Side-chain substitutions in a nanobody against a DUF1330 protein

The target was a DUF1330 domain-containing protein from an unclassified Synechococcus.

Target sequence: MAKGYWNVAGSITNPEGMGAYLTAAQPYLAKCGARFLCRDLQTDVREGTAGHLTVIIEFESLAAAQAAYEAPEYQEMLKLRQPHSDVSLSIIEEGDHAGH

Starting nanobody, numbered sequentially rather than by an antibody scheme: QVQLVESGGGLVQAGGSLRLSCAASGFTSNILSMGWYRQAPGKQRELVAAISSDGGAFYADFVKGRFTISRGNAKNTVYLQMNSLSVEDTAVYYCATVVRLGRGLYFKEYWGQGTQVTVSS

Computed backbone of the complex, before any changes:
């Protein structure tokens, strides 16, 4: 089954305020069967305006990645993170979906 | 390194209250959050409440306004005031912390040994 991913790029704008999110999110993601495939805190940006943080989180499937984001528990955790970060989070599926 | 010591657990009747304390020691200047988890027999460990170094607090849905997390004057102590306890709150309660390592955004979790809370009907 093709994996699903959270693809996160951006910046932590207030590290001091991130603590509650970090405390809550780690066990939540583990419960969802997720693993950190990449977590880069000093992203080497070559083009564009991406921030210093890149996180790629792998889930068992696209549906699992979507469900983890949509769950009420995670939607509450978003409120802990959003005032202290400026990130883009997209959900993608493993493989080449653009063809040749 | 950070060491965490919980206290305040015990036996209490349903409807009663307990106040848990957790004291952090060691290299505590980079603590970003402190929080409480619990684990009942046969259940997964679950977050109860967390408080960040800037004072933001998060509560699990099952708390339903019954518990309050707060920090001590020195910011190395966290308290959990637990009111209106029921038998479903019986568990080992663990203190946990997230610490920022060095100048980067590397984080490490530290855990206490836990304190038993038992609510009798």
């Amino acid at each position: 089954m093709a994996k699903g991913y959270w693809n996160v790029a951006g910046s932590i704008t207030n590290p001091e305020g991130m603590g509650a999110y970090l405390t809550a999110a780690q066990p939540y993601l583990a419960k969802c069967g997720a693993r950190f495939l990449c977590r880069d805190l000093q992203t080497d940006v070559r083009e564009g305006t991406a921030g210093h943080l890149t996180v790629i989180i792998e889930f068992e499937s696209l549906a699992a990645a979507q469900a983890a984001y949509e769950a009420p528990e995670y939607q509450e955790m978003l409120k802990l993170r959003q005032p202290h970060s400026d990130v883009s989070l997209s959900i993608i599926e493993e493989g080449d979906h653009a063809g040749h | 390194q950070v060491q965490l010591v919980e206290s305040g657990g015990g036996l209490v009747q349903a409807g009663g209250s307990l106040r848990l304390s957790c004291a952090a020691s060691g290299f505590t200047s980079n603590i970003l959050s402190m929080g409480w988890y619990r684990q009942a027999p046969g259940k997964q460990r679950e977050l109860v409440a967390a408080i960040s170094s800037d004072g933001g607090a998060f509560y699990a849905d099952f708390v339903k306004g019954r518990f309050t997390i707060s920090r001590g004057n020195a910011k190395n102590t966290v308290y959990l005031q637990m009111n209106s306890l029921s038998v479903e709150d019986t568990a080992v309660y663990y203190c946990a912390t997230v610490v920022r390592l060095g100048r980067g955004l590397y984080f490490k979790e530290y855990w206490g040994q836990g304190t038993q809370v038992t609510v009798s009907s």

All structures and binding outcomes described here were computed, and none was measured in an assay.

The first variant carried F58→K in CDR2, a substitution predicted to hinder binding. It exchanged an aromatic ring for a flexible, positively charged chain. Neither the starting nanobody nor the variant could be placed reliably on the target, so no contact accounted for the difference. The starting design remained the current lead.

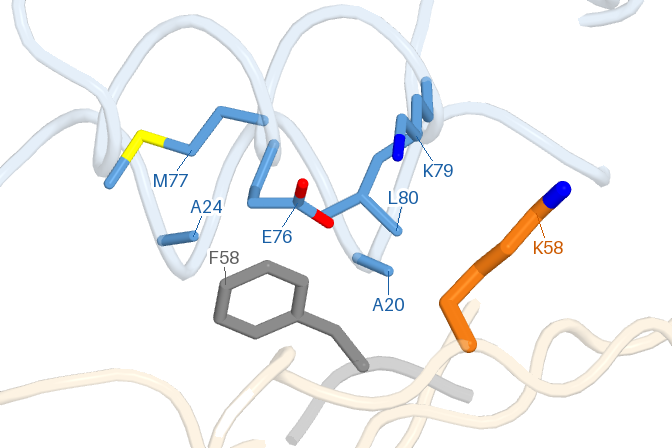
Binder substitution F58→K, with the old side chain in gray, the new one in orange and target residues, including A24, M77 and L80, in blue. Throughout, dashed lines are the polar contacts of just the one model drawn; the description keeps to bonds found in a majority of the models.

With S33→N in CDR1, predicted binding worsened. Asparagine kept the position polar but put a larger amide in place of a small hydroxyl. Size may have mattered, although both binding modes were too uncertain to show it, and serine was retained.

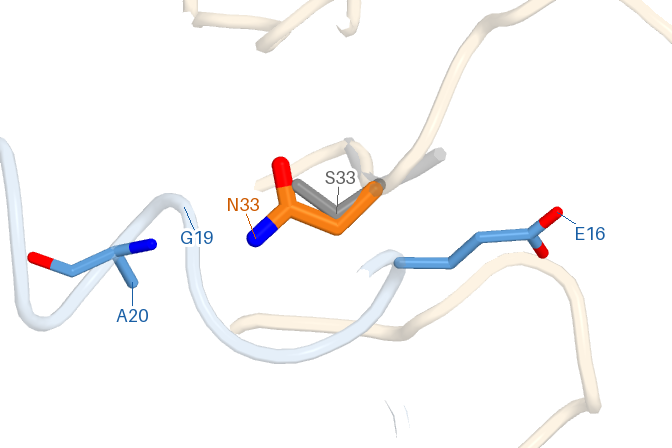
S33→N near target E16, G19 and A20, with the old binder laid onto the new pose.

For S33→T, the prediction in a word was worse, though with some doubt. Threonine preserved the hydroxyl and added only a methyl group, which hinted that even a little extra bulk was unwelcome. There was again no dependable structure to consult, and the current lead stood.

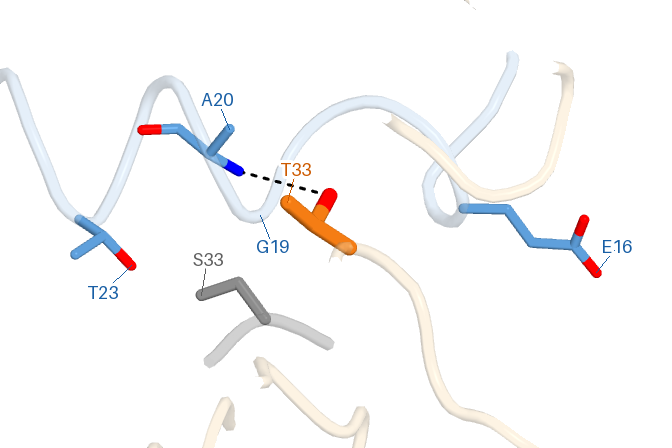
S33→T beside target E16, G19, A20 and T23.

The pair F58→K/F107→Y in the binder weakened computed binding to the target. It combined the CDR2 lysine with an added hydroxyl on a CDR3 ring, and the contacts remained undefined. Since F58→K had been unfavorable alone, the result said little about the tyrosine. Neither substitution was kept.

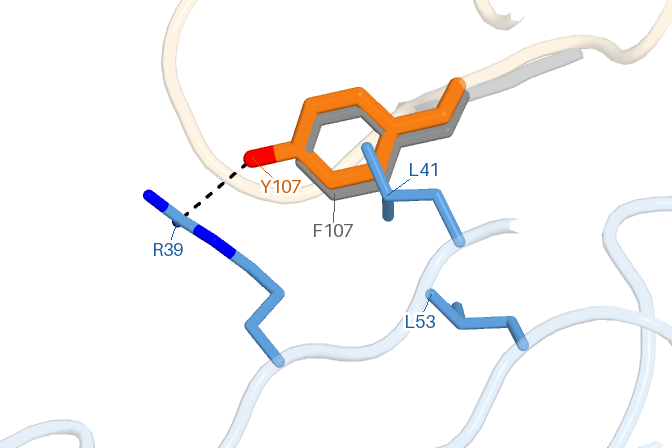
F107→Y near target R39, L41 and L53, with the old binder laid onto the new pose.

For this binder, R100→L in CDR3 was predicted to help binding. The nanobody now took up a well-defined position, in which L100 just grazed L41 in a target loop. So slight a contact hardly explained the gain, and removing the arginine may have mattered more, because a charged group is costly to hold against a nonpolar surface. This variant became the current lead.

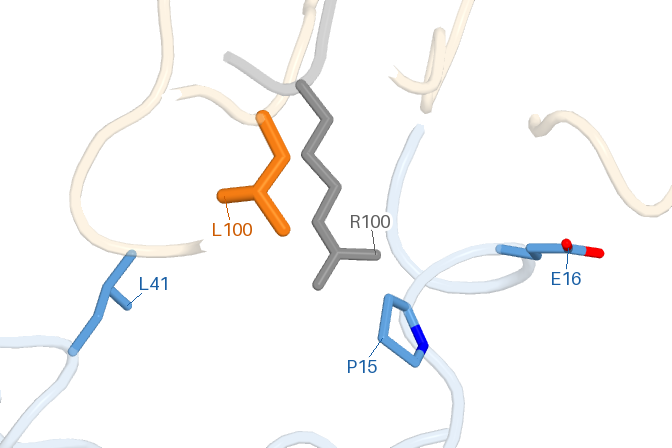
R100→L with target P15, E16 and L41.

Modelled binding with F58→T/L105→V worsened sharply. In the current lead, binder F58 rested against A24, M77 and L80, a hydrophobic patch on the target's helices, while L105 in CDR3 lay against target Q42. Both replacements were shorter and branched close to the backbone, and the variant had no settled position on the target. Lost packing was a likely cause, but it could not be apportioned between the two sites.

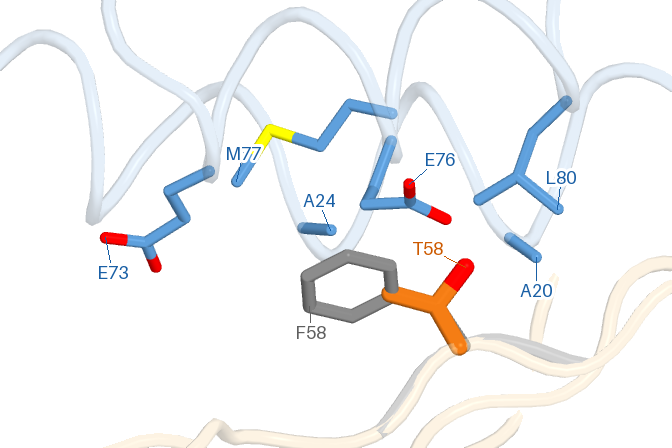
F58→T near target A24, M77 and L80, with the variant laid onto the earlier design's pose.

Summed up briefly, the prediction for D54→A/F58→M was far worse. Binder D54, in CDR2, had lain against target E16 and G17 and formed a main-chain hydrogen bond with the backbone of E16. Alanine could in principle keep that bond but offered less surface, while methionine was hydrophobic but lacked the flat, rigid face that F58 presented to the helical patch. No reliable complex emerged, and either substitution could have been responsible.

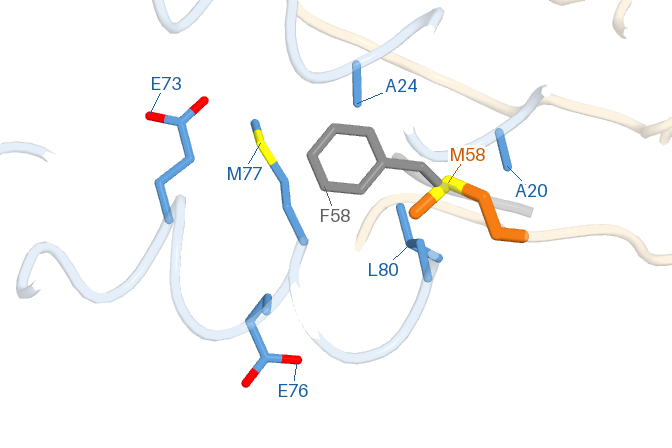
F58→M among target A20, A24, M77 and L80.

Introducing A50→Y into the binder's CDR2 greatly weakened predicted binding. The alanine methyl group had fitted against A20 and T23 on a target helix, and with tyrosine the nanobody could no longer be placed with confidence. Where a methyl group already reaches the opposing surface, there is probably no room for a phenol ring.

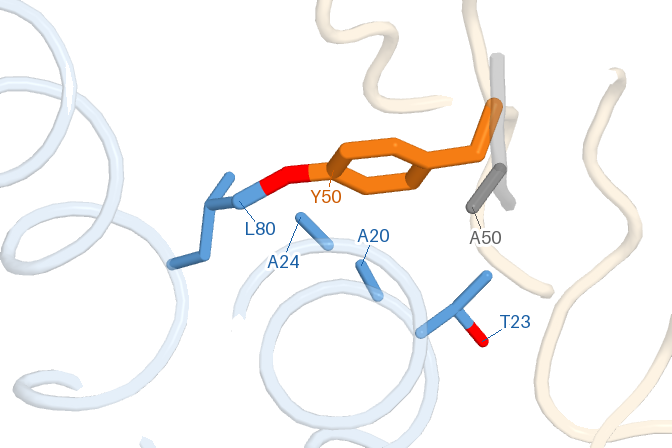
A50→Y beside target A20, T23, A24 and L80.

G56→M, also in CDR2, hindered binding in the calculations. The glycine had only brushed target A20, yet the methionine variant lacked a defined binding mode. That faint contact offered little explanation. Glycine allows backbone angles that other residues resist, so the substitution may have disturbed the shape of the loop.

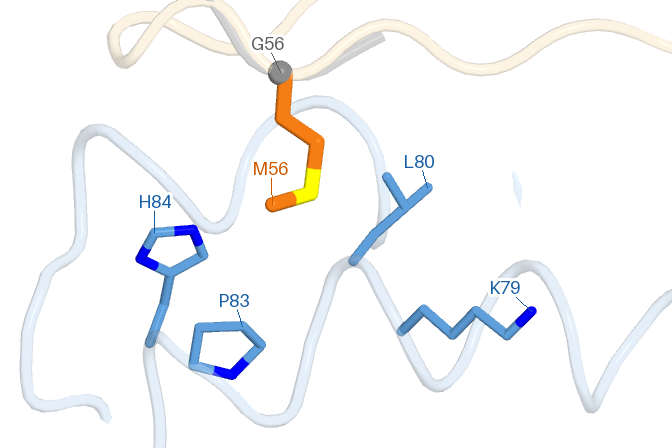
G56→M near target K79, L80, P83 and H84, with the variant laid onto the earlier design's pose.

With S33→E, expected binding fell steeply. In the current lead, binder S33 sat against target G19 and formed hydrogen bonds to the G19 backbone and to T23. The glutamate variant gave no trustworthy arrangement. Taken with the earlier asparagine and threonine variants, this suggested a tight site suited to a small hydroxyl, where burying a charge would add to the cost of extra bulk.

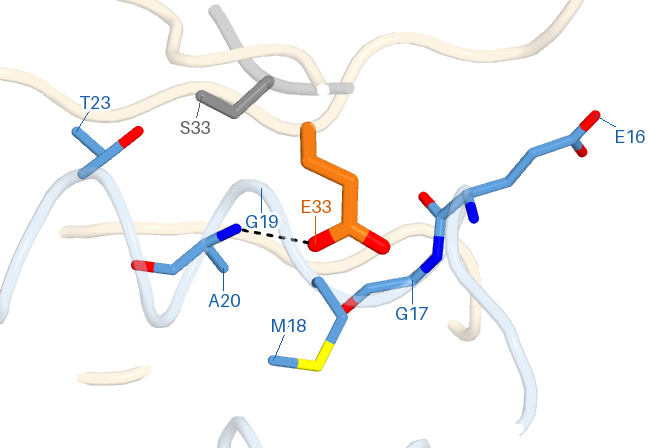
S33→E beside target E16, G19, A20 and T23.

The computed verdict on F58→K/V98→L was far worse. Binder V98, in CDR3, had made only glancing contact with target T23, whereas F58 had covered A24, M77 and L80. The variant's own contacts could not be established. A charge on that hydrophobic patch was the likelier culprit, given the earlier result for F58→K, but the pair did not reveal the leucine's effect. The current lead still carried only R100→L.

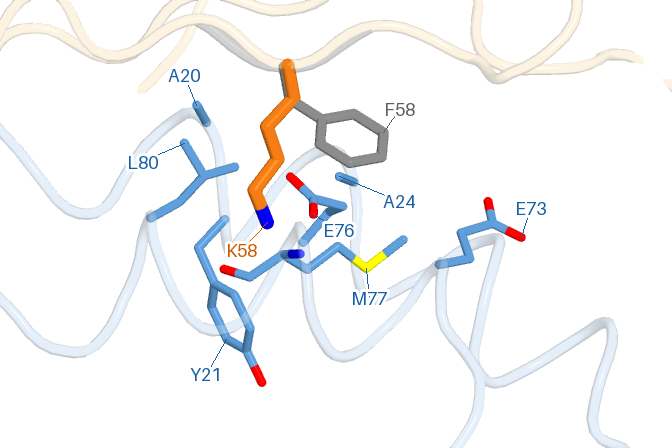
F58→K near target A24, M77 and L80, with the variant laid onto the earlier design's pose.

Placing D54→Q/L105→I in the binder greatly strengthened predicted binding. Q54 still lay against target E16 and G17, but it formed a hydrogen bond to N14 in place of the backbone bond to E16. I105 met target Q42, as the leucine had. Elsewhere, binder N30 gained a hydrogen bond to target E16, binder L32 settled against the same residue, and F58 reached target E73. In exchange, hydrogen bonds to the target backbone were lost, from binder Y37 to T23 and from binder S52 to G17 and G19.

A neutral amide plausibly suited the neighborhood of the acidic E16 better than a second negative charge did. The two substitutions were not tested separately, however, so neither could take the credit alone. Both were carried forward in the current lead.

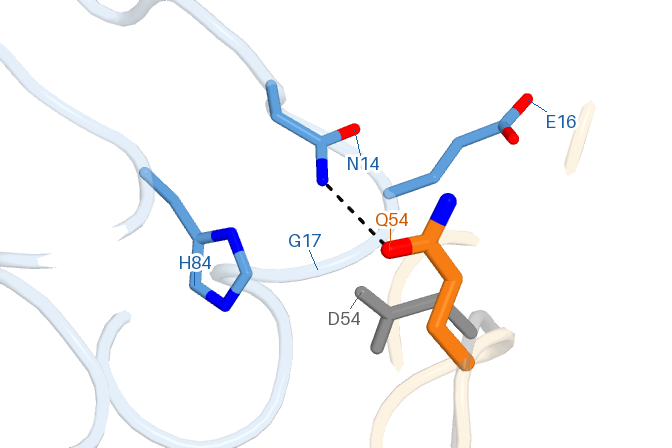
D54→Q with target N14, E16, G17 and H84.

For this new binder, V98→L alone was predicted to help binding. Where valine had scarcely reached target T23, the longer leucine made nonpolar contact with L22 on the same helix, a likely source of the gain. In the nanobody framework, L47 took over from Y37 against T23. The result also supported blaming lysine for the outcome of F58→K/V98→L, although the background had since changed. L98 joined the current lead.

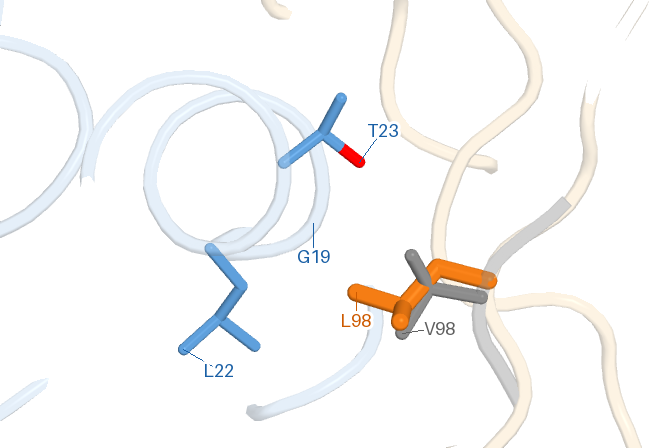
V98→L beside target G19, L22 and T23.

Predicted binding with N30→R in CDR1 held about level. The asparagine had rested against target E16 and formed a hydrogen bond to it, and arginine replaced these contacts with a salt bridge. The attraction may have been offset by the cost of shedding water and ordering a long side chain. With no advantage to the change, N30 stayed.

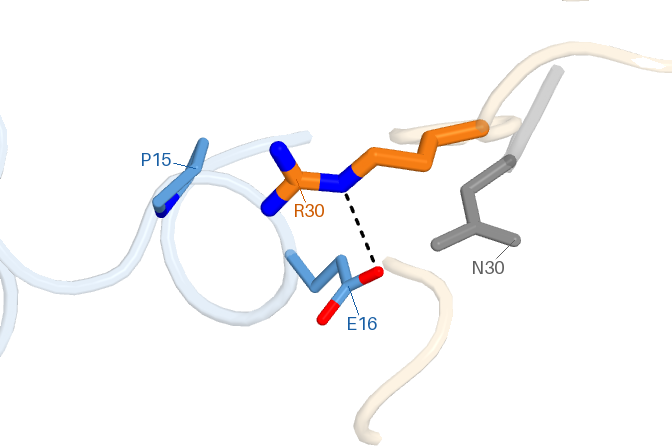
N30→R with target P15 and E16.

In a word, the modelled outcome of A57→S/L100→Y was worse. Binder A57, in CDR2, had lightly touched target A20 and L80, and serine kept only the touch on L80. Y100 found no consistent partner, giving up the leucine's marginal contact with target L41. Binder S52 gained hydrogen bonds to the backbone of target G17, G19 and A20 but lost its packing against G19, while binder N30 and S53 lost hydrogen bonds to target E16 and its backbone, respectively. The new bonds apparently did not repay the losses. Neither substitution was isolated, and neither was kept.

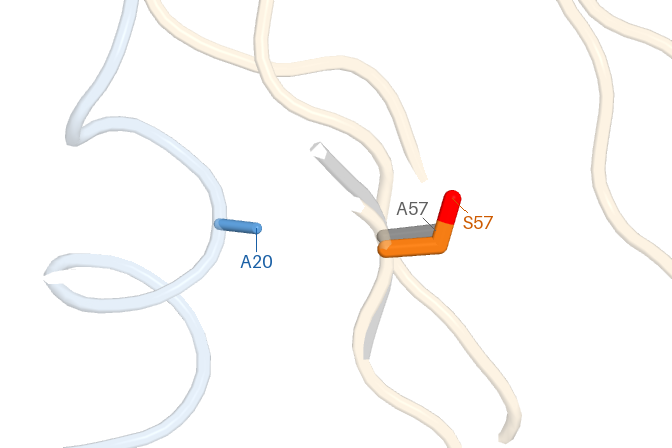
A57→S beside target A20.

F107→E in the binder's CDR3 weakened computed binding. The phenylalanine had lain against target L22 and L41, whereas glutamate formed a salt bridge with R39 on a target strand. The hydrogen bond from binder N30 to target E16 also disappeared. Covering the leucines seemed to be worth more than pairing with the nearby charge.

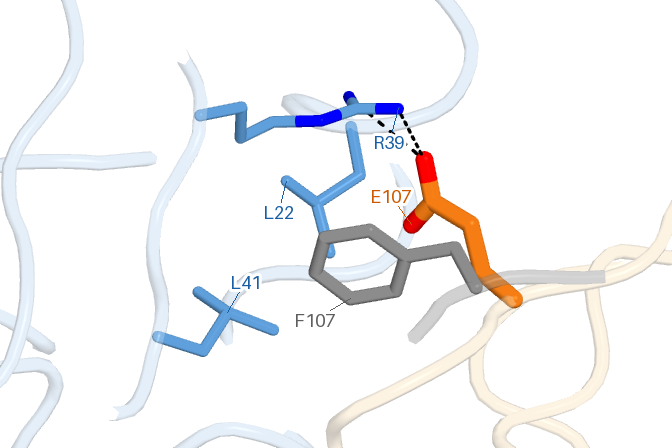
F107→E with target L22, R39 and L41.

For this binder, S52→R in CDR2 was predicted to hinder binding severely. The serine had nestled against target G17 and G19, and the arginine variant found no dependable position. Because glycines have no side chains, the binder came very close to the target backbone here, probably too close to admit a long, charged residue.

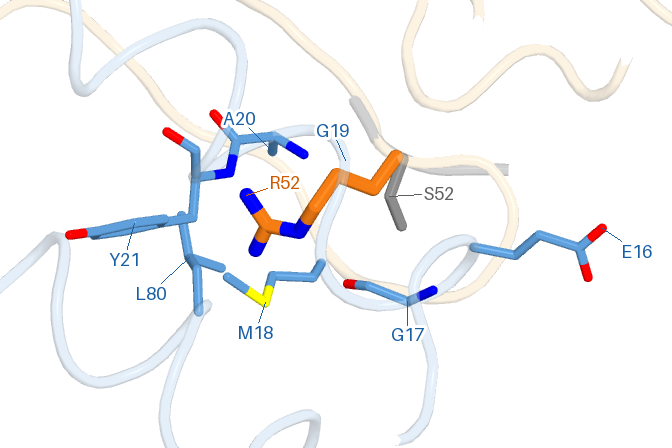
S52→R near target G17, G19 and A20, with the variant laid onto the earlier design's pose.

With the more conservative S52→T, modelled binding also worsened greatly. The close fit against target G17 and G19 gave way to an uncertain placement, even though the hydroxyl was preserved and no charge was added. The simplest reading of both variants at this position was steric, with even one added methyl group being too much.

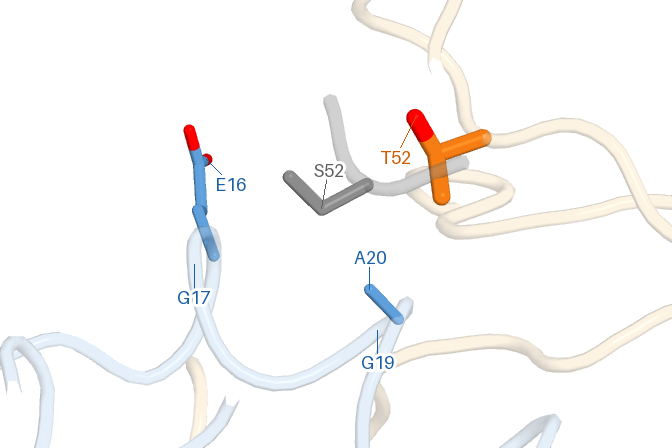
S52→T beside target E16, G17, G19 and A20.

Put briefly, the prediction for A50→M was far worse. The alanine had fitted closely against target A20 and T23, and no reliable complex was obtained with methionine. A flexible, nonpolar chain thus fared much as tyrosine had, which pointed to size as the limit at this position. The current lead was unchanged.

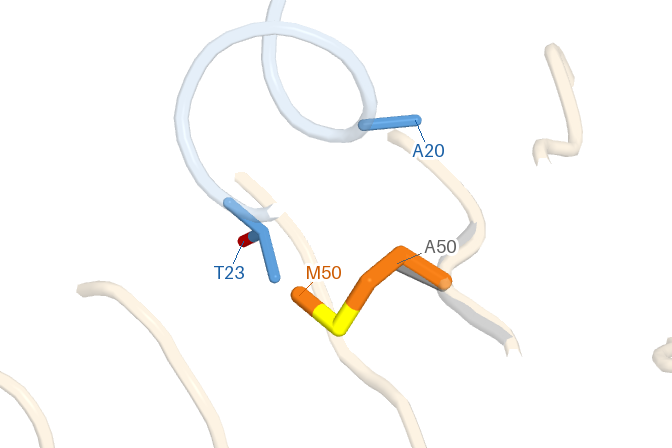
A50→M near target A20 and T23, with the variant laid onto the earlier design's pose.

The best design overall carried D54→Q/V98→L/R100→L/L105→I. It was predicted to bind far better than the starting nanobody, and its interface was modelled with confidence.

Final sequence: QVQLVESGGGLVQAGGSLRLSCAASGFTSNILSMGWYRQAPGKQRELVAAISSQGGAFYADFVKGRFTISRGNAKNTVYLQMNSLSVEDTAVYYCATLVLLGRGIYFKEYWGQGTQVTVSS

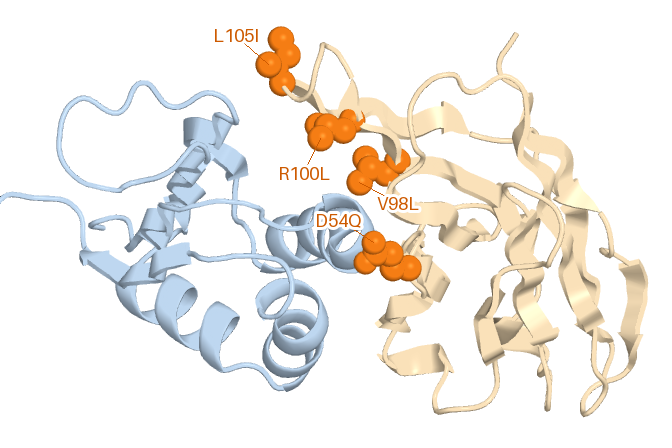
The whole final complex, with the target in pale blue, the binder in pale orange and the side chains that differ from the start as orange spheres.

The predictions favored a binder that met the target helix from G17 to T23 with small side chains, namely serine at binder positions 33 and 52 and alanine at 50, with glycine retained at 56. Around this close-fitting center they favored hydrophobic residues: F58 against target A24, M77 and L80, L98 against L22, and F107 across L22 and L41. Framework L47 added contact with target T23 and A24, and leucine was preferred to arginine at binder position 100 despite making little contact.

Near target N14 and E16, the favored arrangement was a set of hydrogen bonds from the neutral binder residues N30, S53 and Q54, with L32 resting against target P15 and E16. Arginine served about equally well at position 30, and the support for Q54 came only jointly with I105, which lay against target Q42. The predictions argued against enlarging binder positions 33, 50, 52 or 56, and against trading the aromatic rings at 58 and 107 for charged groups, even where a salt bridge could form.